# Refining an antibody Fv against a DUF1127 protein

The target is a DUF1127 domain-containing protein from Rhodobacterales: MAYANDIRTVAPASTGSFGGVFKTVAERYARYRVYRETVAELSGLSDRDLSDLGLSRASIRAVAHTAAYGG

The starting binder is this antibody Fv: VH: QVQLVQSGAEVKKPGSSVKVSCKASGGTFGELSSHWVRQAPGQGLEWIGRIVYFDDTTNYNQKFKGRATITADKSTSTAYMELSSLRSEDTAVYYCARELLLKSLGLDYWGQGTLVTVSS VL: QIQLTQSPSSLSASVGDRVTITCSASSSVSLLYWYQQKPGKAPKAWIYYTSKLQSGVPSRFSGSGSGTDYTLTISSLQPEDFATYYCQQTGNGLLTFGGGTKVEIK

Residues are numbered sequentially along each chain, not by an antibody scheme. All structures and binding changes here are computational predictions, not observations.

The site spans target helices and adjoining loop residues. It mixes hydrophobic side chains, including Val34, Leu42, Leu53, Leu55 and Val63, with charged ones such as Glu41, Arg48, Asp49 and Asp52. Initially, the heavy chain covers the hydrophobic surface, while the light chain hydrogen-bonds along the target's Arg48 to Asp52 stretch.

## Round 1

Heavy-chain L102G and K103P accompany light-chain L95V. Heavy-chain Leu102 rests against target Val34, Glu37, Thr38 and Glu41, its backbone hydrogen-bonding to Glu41. Heavy-chain Lys103 grazes that glutamate, and light-chain Leu95 has no lasting contact.

Following these changes, the target is predicted to be bound worse than by the parent sequence, which stays. No reliable pose emerges, though losing the heavy-chain leucine or altering loop flexibility could matter.

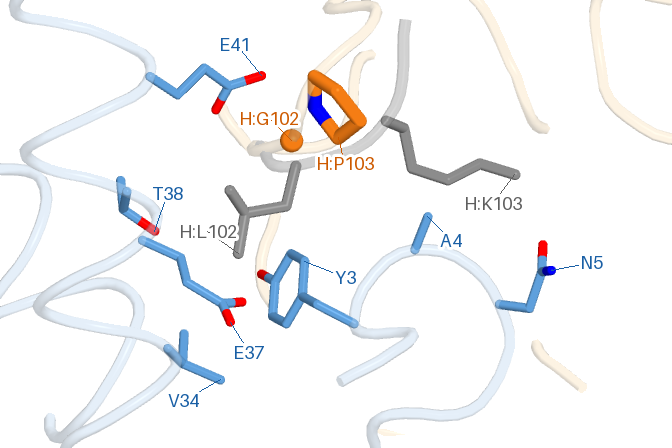
Heavy-chain L102G and K103P are overlaid on the parent pose near target Val34 and Glu41, with old side chains gray, new ones orange and target residues blue. In every panel, a dashed line is a polar contact in that particular model; the description keeps to bonds found in a majority of the models.

## Round 2

The heavy chain takes G27S, F54L and L102M. Its Gly27 has no stable contact, its Phe54 covers target Ser59, Ala62 and Val63, and its Leu102 lies along the target's Val34 to Glu41 helix.

With this variant, binding is expected to decrease relative to the parent sequence, which is kept. The complex is too uncertain for contacts to explain why.

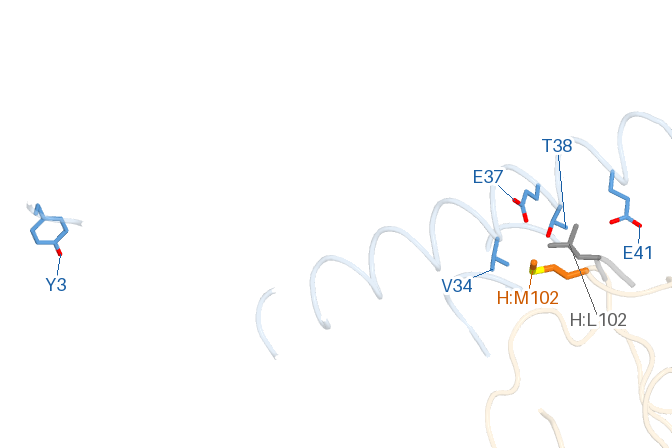
Heavy-chain L102M is shown with target Val34, Glu37, Thr38 and Glu41.

## Round 3

Heavy-chain G26D alters a residue without steady contacts, while heavy-chain L105F replaces a leucine touching target Glu41 and Leu53.

Predicted affinity, with the parent sequence as reference, decreases, and both changes are dropped. The ring may fit poorly, but no dependable pose confirms this.

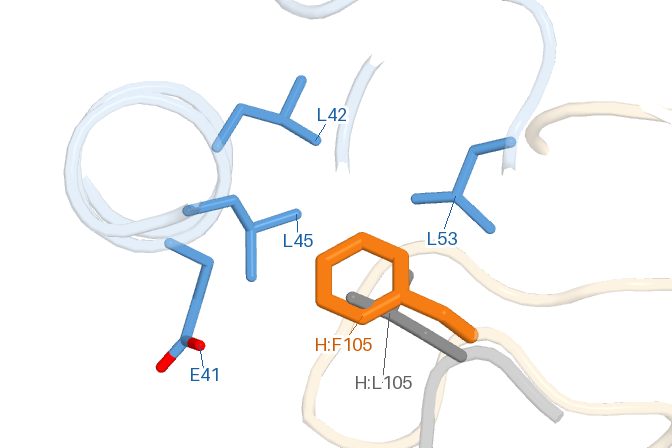
Heavy-chain L105F appears with target Glu41, Leu42, Leu45 and Leu53.

## Round 4

Heavy-chain L32W replaces a leucine against target Leu53 and Leu55, and heavy-chain L102E replaces the one beside target Val34, Glu37, Thr38 and Glu41.

Following this pair, the target is predicted to be bound worse than by the parent sequence, which remains. The pose is unresolved; tryptophan's bulk or repulsion between glutamates might contribute.

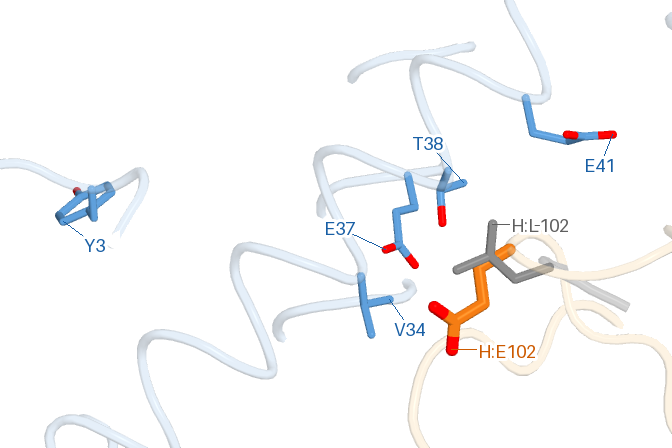
Heavy-chain L102E is shown with target Val34, Glu37, Thr38 and Glu41.

## Round 5

Heavy-chain V52I extends a valine that brushes target Leu53 and Gly54. Light-chain L32F changes a residue with no persistent contact.

Binding is expected to increase relative to the parent sequence, and both changes carry forward.

Heavy-chain Ile52 settles against target Gly54, where the absence of a side chain plausibly leaves room for the added carbon. Heavy-chain Leu101 reaches target Val63, and light-chain Gly93 hydrogen-bonds to target Asp52, backbone to backbone. Target Glu41 loses its bond to heavy-chain Leu102 and its contact with heavy-chain Leu105. Neither change's contribution is isolated.

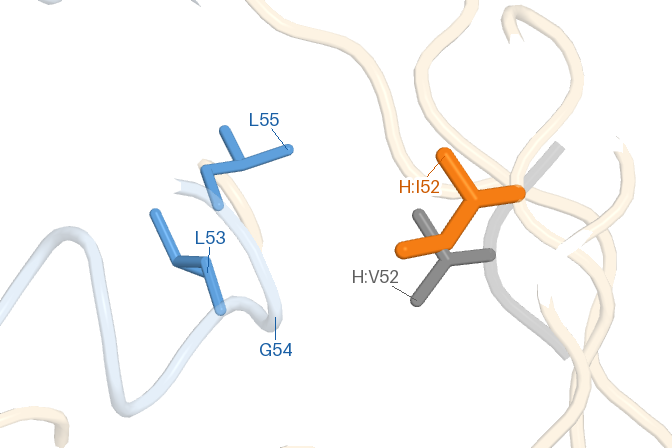
Heavy-chain V52I appears with target Leu53, Gly54 and Leu55.

## Round 6

The heavy chain takes L32K, L101I and L102Y. Its Leu32 touches target Leu55; its Leu101 meets target Thr38, Leu42 and Val63; and its Leu102 meets target Val34, Glu37 and Thr38.

Computed affinity decreases sharply against the parent sequence, which stays. No trustworthy pose results, but adding charge and reshaping hydrophobic side chains could disrupt their fit.

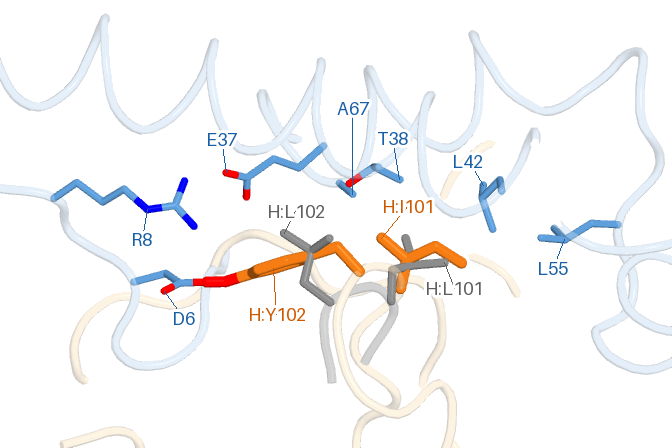
Heavy-chain L102Y and L101I are shown with target Glu37, Thr38, Leu42 and Leu55.

## Round 7

Heavy-chain L102Q and L105D join light-chain T90N. Heavy-chain Leu102 contacts target Val34, Glu37 and Thr38, while heavy-chain Leu105 and light-chain Thr90 lean on target Leu53.

Following these changes, the target is predicted to be bound far worse than by the parent sequence, so none is kept.

Heavy-chain Gln102 retains only target Val34, heavy-chain Asp105 disengages, and light-chain Asn90 merely skims target Asp52 and Leu53. Lost hydrophobic packing probably outweighs gains elsewhere, including a hydrogen bond from light-chain Tyr49 to target Glu41.

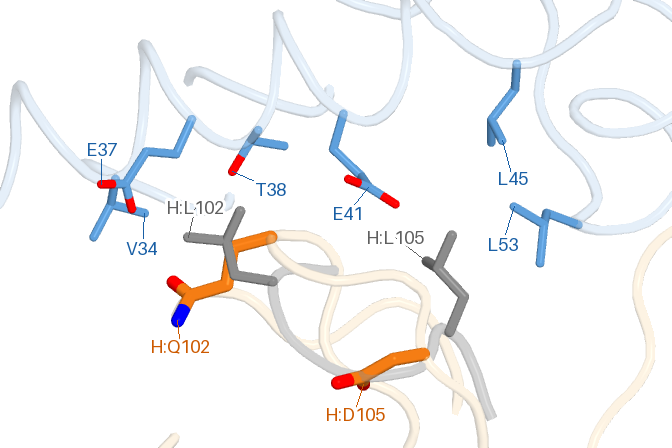
Heavy-chain L102Q and L105D appear with target Val34, Glu41 and Leu53.

## Round 8

Heavy-chain I52V reverts the residue against target Gly54. Light-chain N92Y replaces an asparagine whose backbone hydrogen-bonds to target Asp52.

Binding is expected to stay about level with the parent sequence, which is retained.

Light-chain Tyr92 keeps the bond, presumably because it needs no particular side chain. Heavy-chain Val52 touches the target only lightly, and other contacts lapse, but renewed contacts with target Glu41 may compensate.

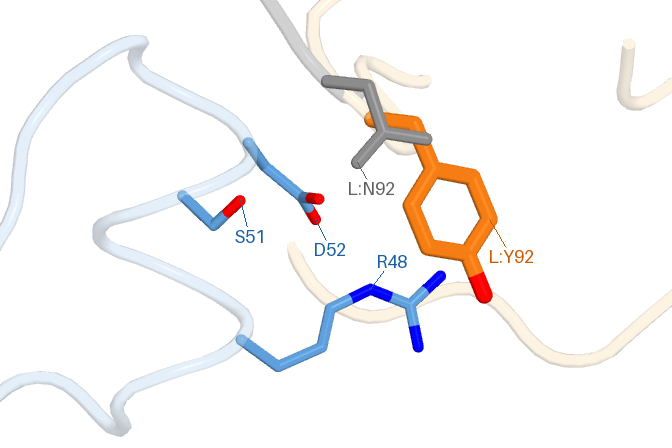
Light-chain N92Y is shown with target Arg48, Ser51 and Asp52.

## Round 9

Heavy-chain F29V shrinks a side chain resting on target Val34. Light-chain T50G removes one without regular contacts.

Modelled affinity, with the parent sequence as reference, increases, and both changes are adopted.

Heavy-chain Val29 still meets target Val34, suggesting the ring is unnecessary. Heavy-chain Leu102 regains its backbone bond to target Glu41, while heavy-chain Leu101 leaves target Val63. These shifts do not reveal which change helps.

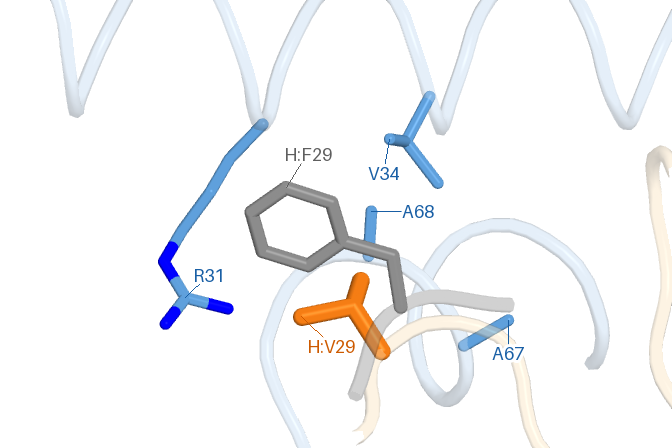
Heavy-chain F29V appears with target Arg31, Val34, Ala67 and Ala68.

## Round 10

The heavy chain takes L32Y and L105H. Its Leu32 sits against target Leu53 and Leu55, and its Leu105 against target Glu41 and Leu53.

Following this pair, the target is predicted to be bound far worse than by the parent sequence, which stands. The binder cannot be placed reliably; rigid, more polar rings may suit these target leucines poorly.

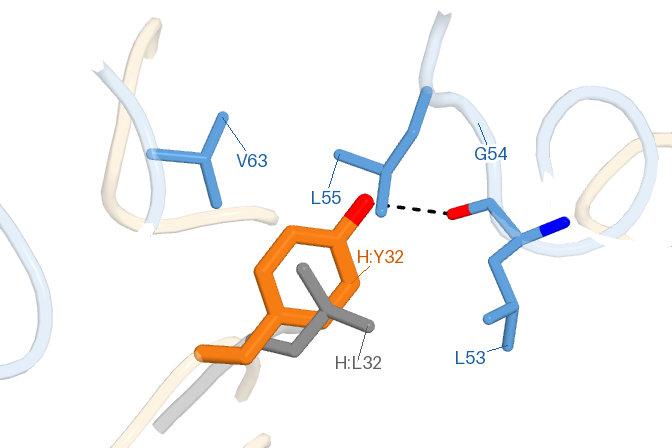
Heavy-chain L32Y is shown with target Leu53, Gly54, Leu55 and Val63.

## Round 11

Heavy-chain F54L replaces the ring spanning target Ser59, Ala62, Val63 and Thr66. Light-chain V29E replaces a valine just reaching target Arg48.

Binding is expected to decrease greatly relative to the parent sequence, and both changes are discarded.

Heavy-chain Leu54 covers only target Ala62 and Val63. Light-chain Glu29 forms a salt bridge with target Arg48 but also approaches the negative target Asp52. Reduced coverage, repulsion or both may be responsible.

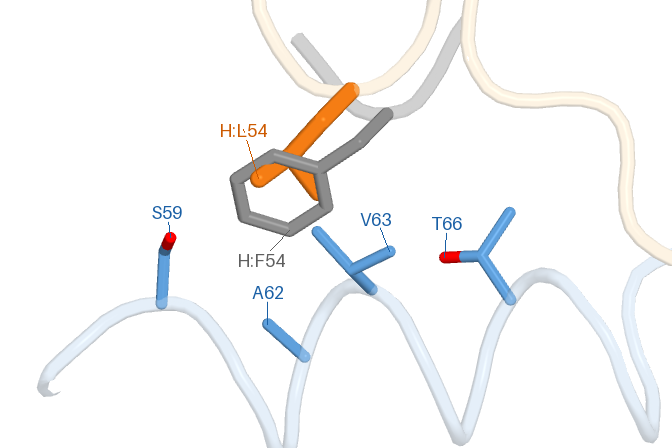
Heavy-chain F54L appears with target Ser59, Ala62, Val63 and Thr66.

## Round 12

Heavy-chain L102G pairs with light-chain L95V. Heavy-chain Leu102 touches target Val34, Glu37 and Glu41, with a backbone bond to the last; light-chain Leu95 has no steady contact.

Predicted affinity decreases steeply against the parent sequence, which stays.

Heavy-chain Gly102 keeps the bond, and heavy-chain Lys103 adds its own to target Glu41, but the leucine's packing disappears. Backbone bonds seem a poor substitute, although the light-chain change may also hurt.

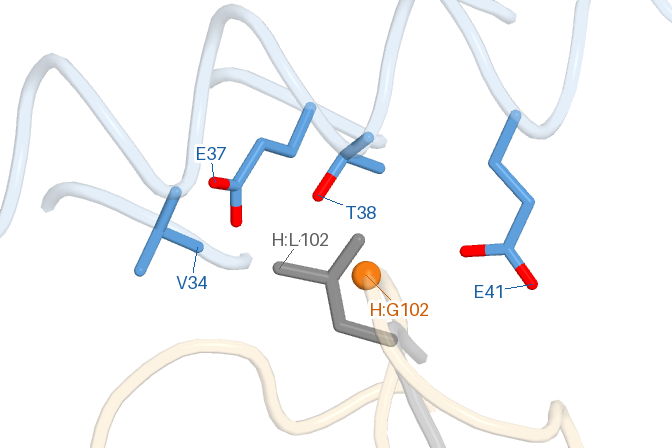
Heavy-chain L102G is shown with target Val34, Glu37, Thr38 and Glu41.

## Round 13

Heavy-chain L101W enlarges a residue nestled against target Thr38 and Leu42. Light-chain S30Y replaces a serine that hydrogen-bonds to target Asp49.

Following these changes, the target is predicted to be bound far worse than by the parent sequence, so neither is kept. Crowding is plausible, though there is no credible pose to inspect.

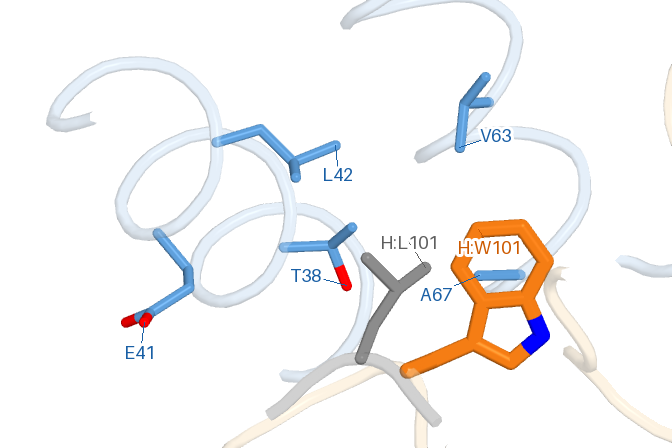
Heavy-chain L101W appears with target Thr38, Leu42 and Val63.

## Round 14

Heavy-chain L100E and S104G alter residues without lasting contacts. Light-chain G93R replaces a glycine lightly touching target Asp52.

Binding is expected to increase relative to the parent sequence, and all three changes carry forward.

Light-chain Arg93 hydrogen-bonds to the backbone of target Ser51, bonds backbone to backbone with target Asp52, and lies against target Gly54. Arginine's reach and hydrogen-bond donors plausibly suit this accessible backbone, although the other changes may contribute. Heavy-chain Tyr53 and Leu101 gain target Thr66 and Val63 respectively, while target Glu41 trades heavy-chain Leu102 for a hydrogen bond with light-chain Tyr49.

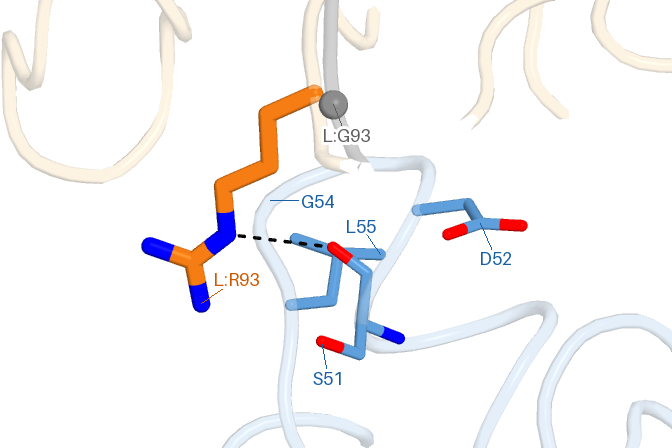
Light-chain G93R is shown with target Ser51, Asp52, Gly54 and Leu55.

## Round 15

Heavy-chain V29F and D108A accompany light-chain L95V. Of the old residues, only heavy-chain Val29 has steady contacts, with target Arg31 and Val34.

Computed affinity, with the parent sequence as reference, decreases sharply, and the changes are dropped.

None of the new residues holds a contact, and heavy-chain Tyr53 and Leu101 lose target Thr66 and Val63. Phenylalanine reaches the target in earlier designs, so its size alone seems an insufficient explanation.

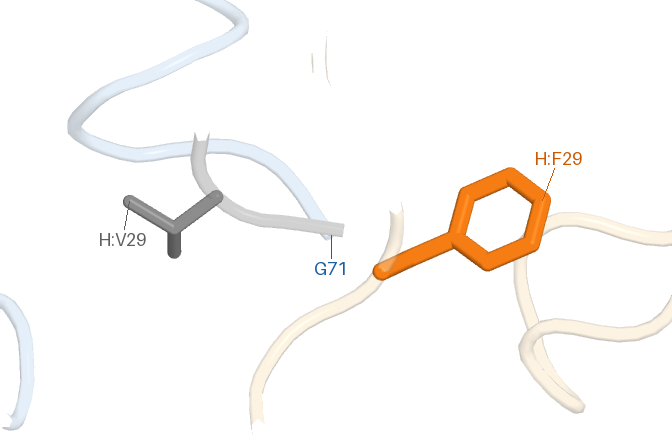
Heavy-chain V29F appears with target Gly71, with the old binder overlaid on the new pose.

## Round 16

Heavy-chain K103E and D108A replace residues that make no consistent target contact.

Following this pair, the target is predicted to be bound about as well as by the parent sequence, which is retained. Neither new residue engages the target, which may explain the tolerance, though heavy-chain Leu105 gains target Leu45.

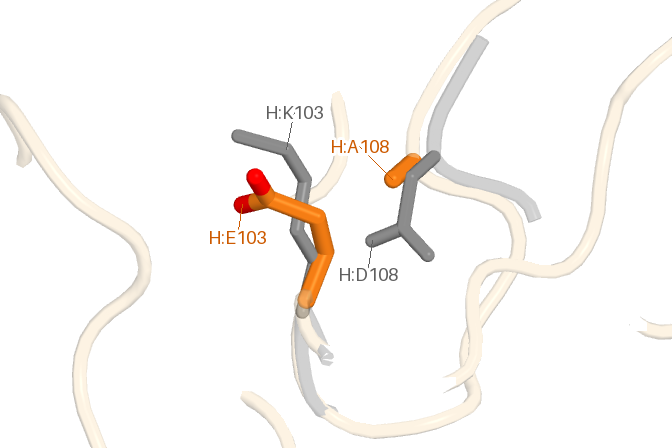
Heavy-chain K103E and D108A are shown with no target residue near enough to draw.

## What this target wants

The best design comes from round 14: VH: QVQLVQSGAEVKKPGSSVKVSCKASGGTVGELSSHWVRQAPGQGLEWIGRIIYFDDTTNYNQKFKGRATITADKSTSTAYMELSSLRSEDTAVYYCAREELLKGLGLDYWGQGTLVTVSS VL: QIQLTQSPSSLSASVGDRVTITCSASSSVSLFYWYQQKPGKAPKAWIYYGSKLQSGVPSRFSGSGSGTDYTLTISSLQPEDFATYYCQQTGNRLLTFGGGTKVEIK

It carries heavy-chain F29V, V52I, L100E and S104G with light-chain L32F, T50G and G93R. It is predicted to bind far better than the start, with moderate confidence in the modelled interface.

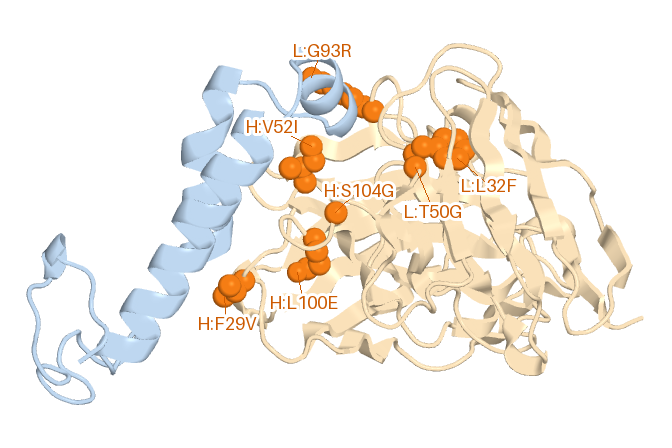
The final complex shows the target in pale blue, the binder in pale orange and side chains differing from the start as orange spheres.

Because every round combines changes, preferences at single positions remain inferences. The predictions favor a hydrophobic heavy-chain core: Leu32 and Leu105 around target Leu53, Leu101 against target Thr38, Leu42 and Val63, and Leu102 along the helix bearing target Val34. Around it, they favor aromatic heavy-chain Tyr53 and Phe54 over target Ala62, Val63 and Thr66, with aliphatic heavy-chain Val29 and Ile52 at target Val34 and Gly54.

From the light chain they favor hydrogen bonding: a small Ser30 to target Asp49, Tyr49 to target Glu41, and a long Arg93 to the backbone of target Ser51. Light-chain Ser28 and Asn92 contribute through their backbones, and the latter position appears to tolerate tyrosine.

The predictions disfavor variants that put charged, polar or bulky residues in place of the core leucines, and even those with conservative swaps there fare poorly. They also caution against shrinking heavy-chain Leu102 or Phe54, placing an acid near target Asp52, and using light-chain L95V, which appears only in variants with weaker predicted binding.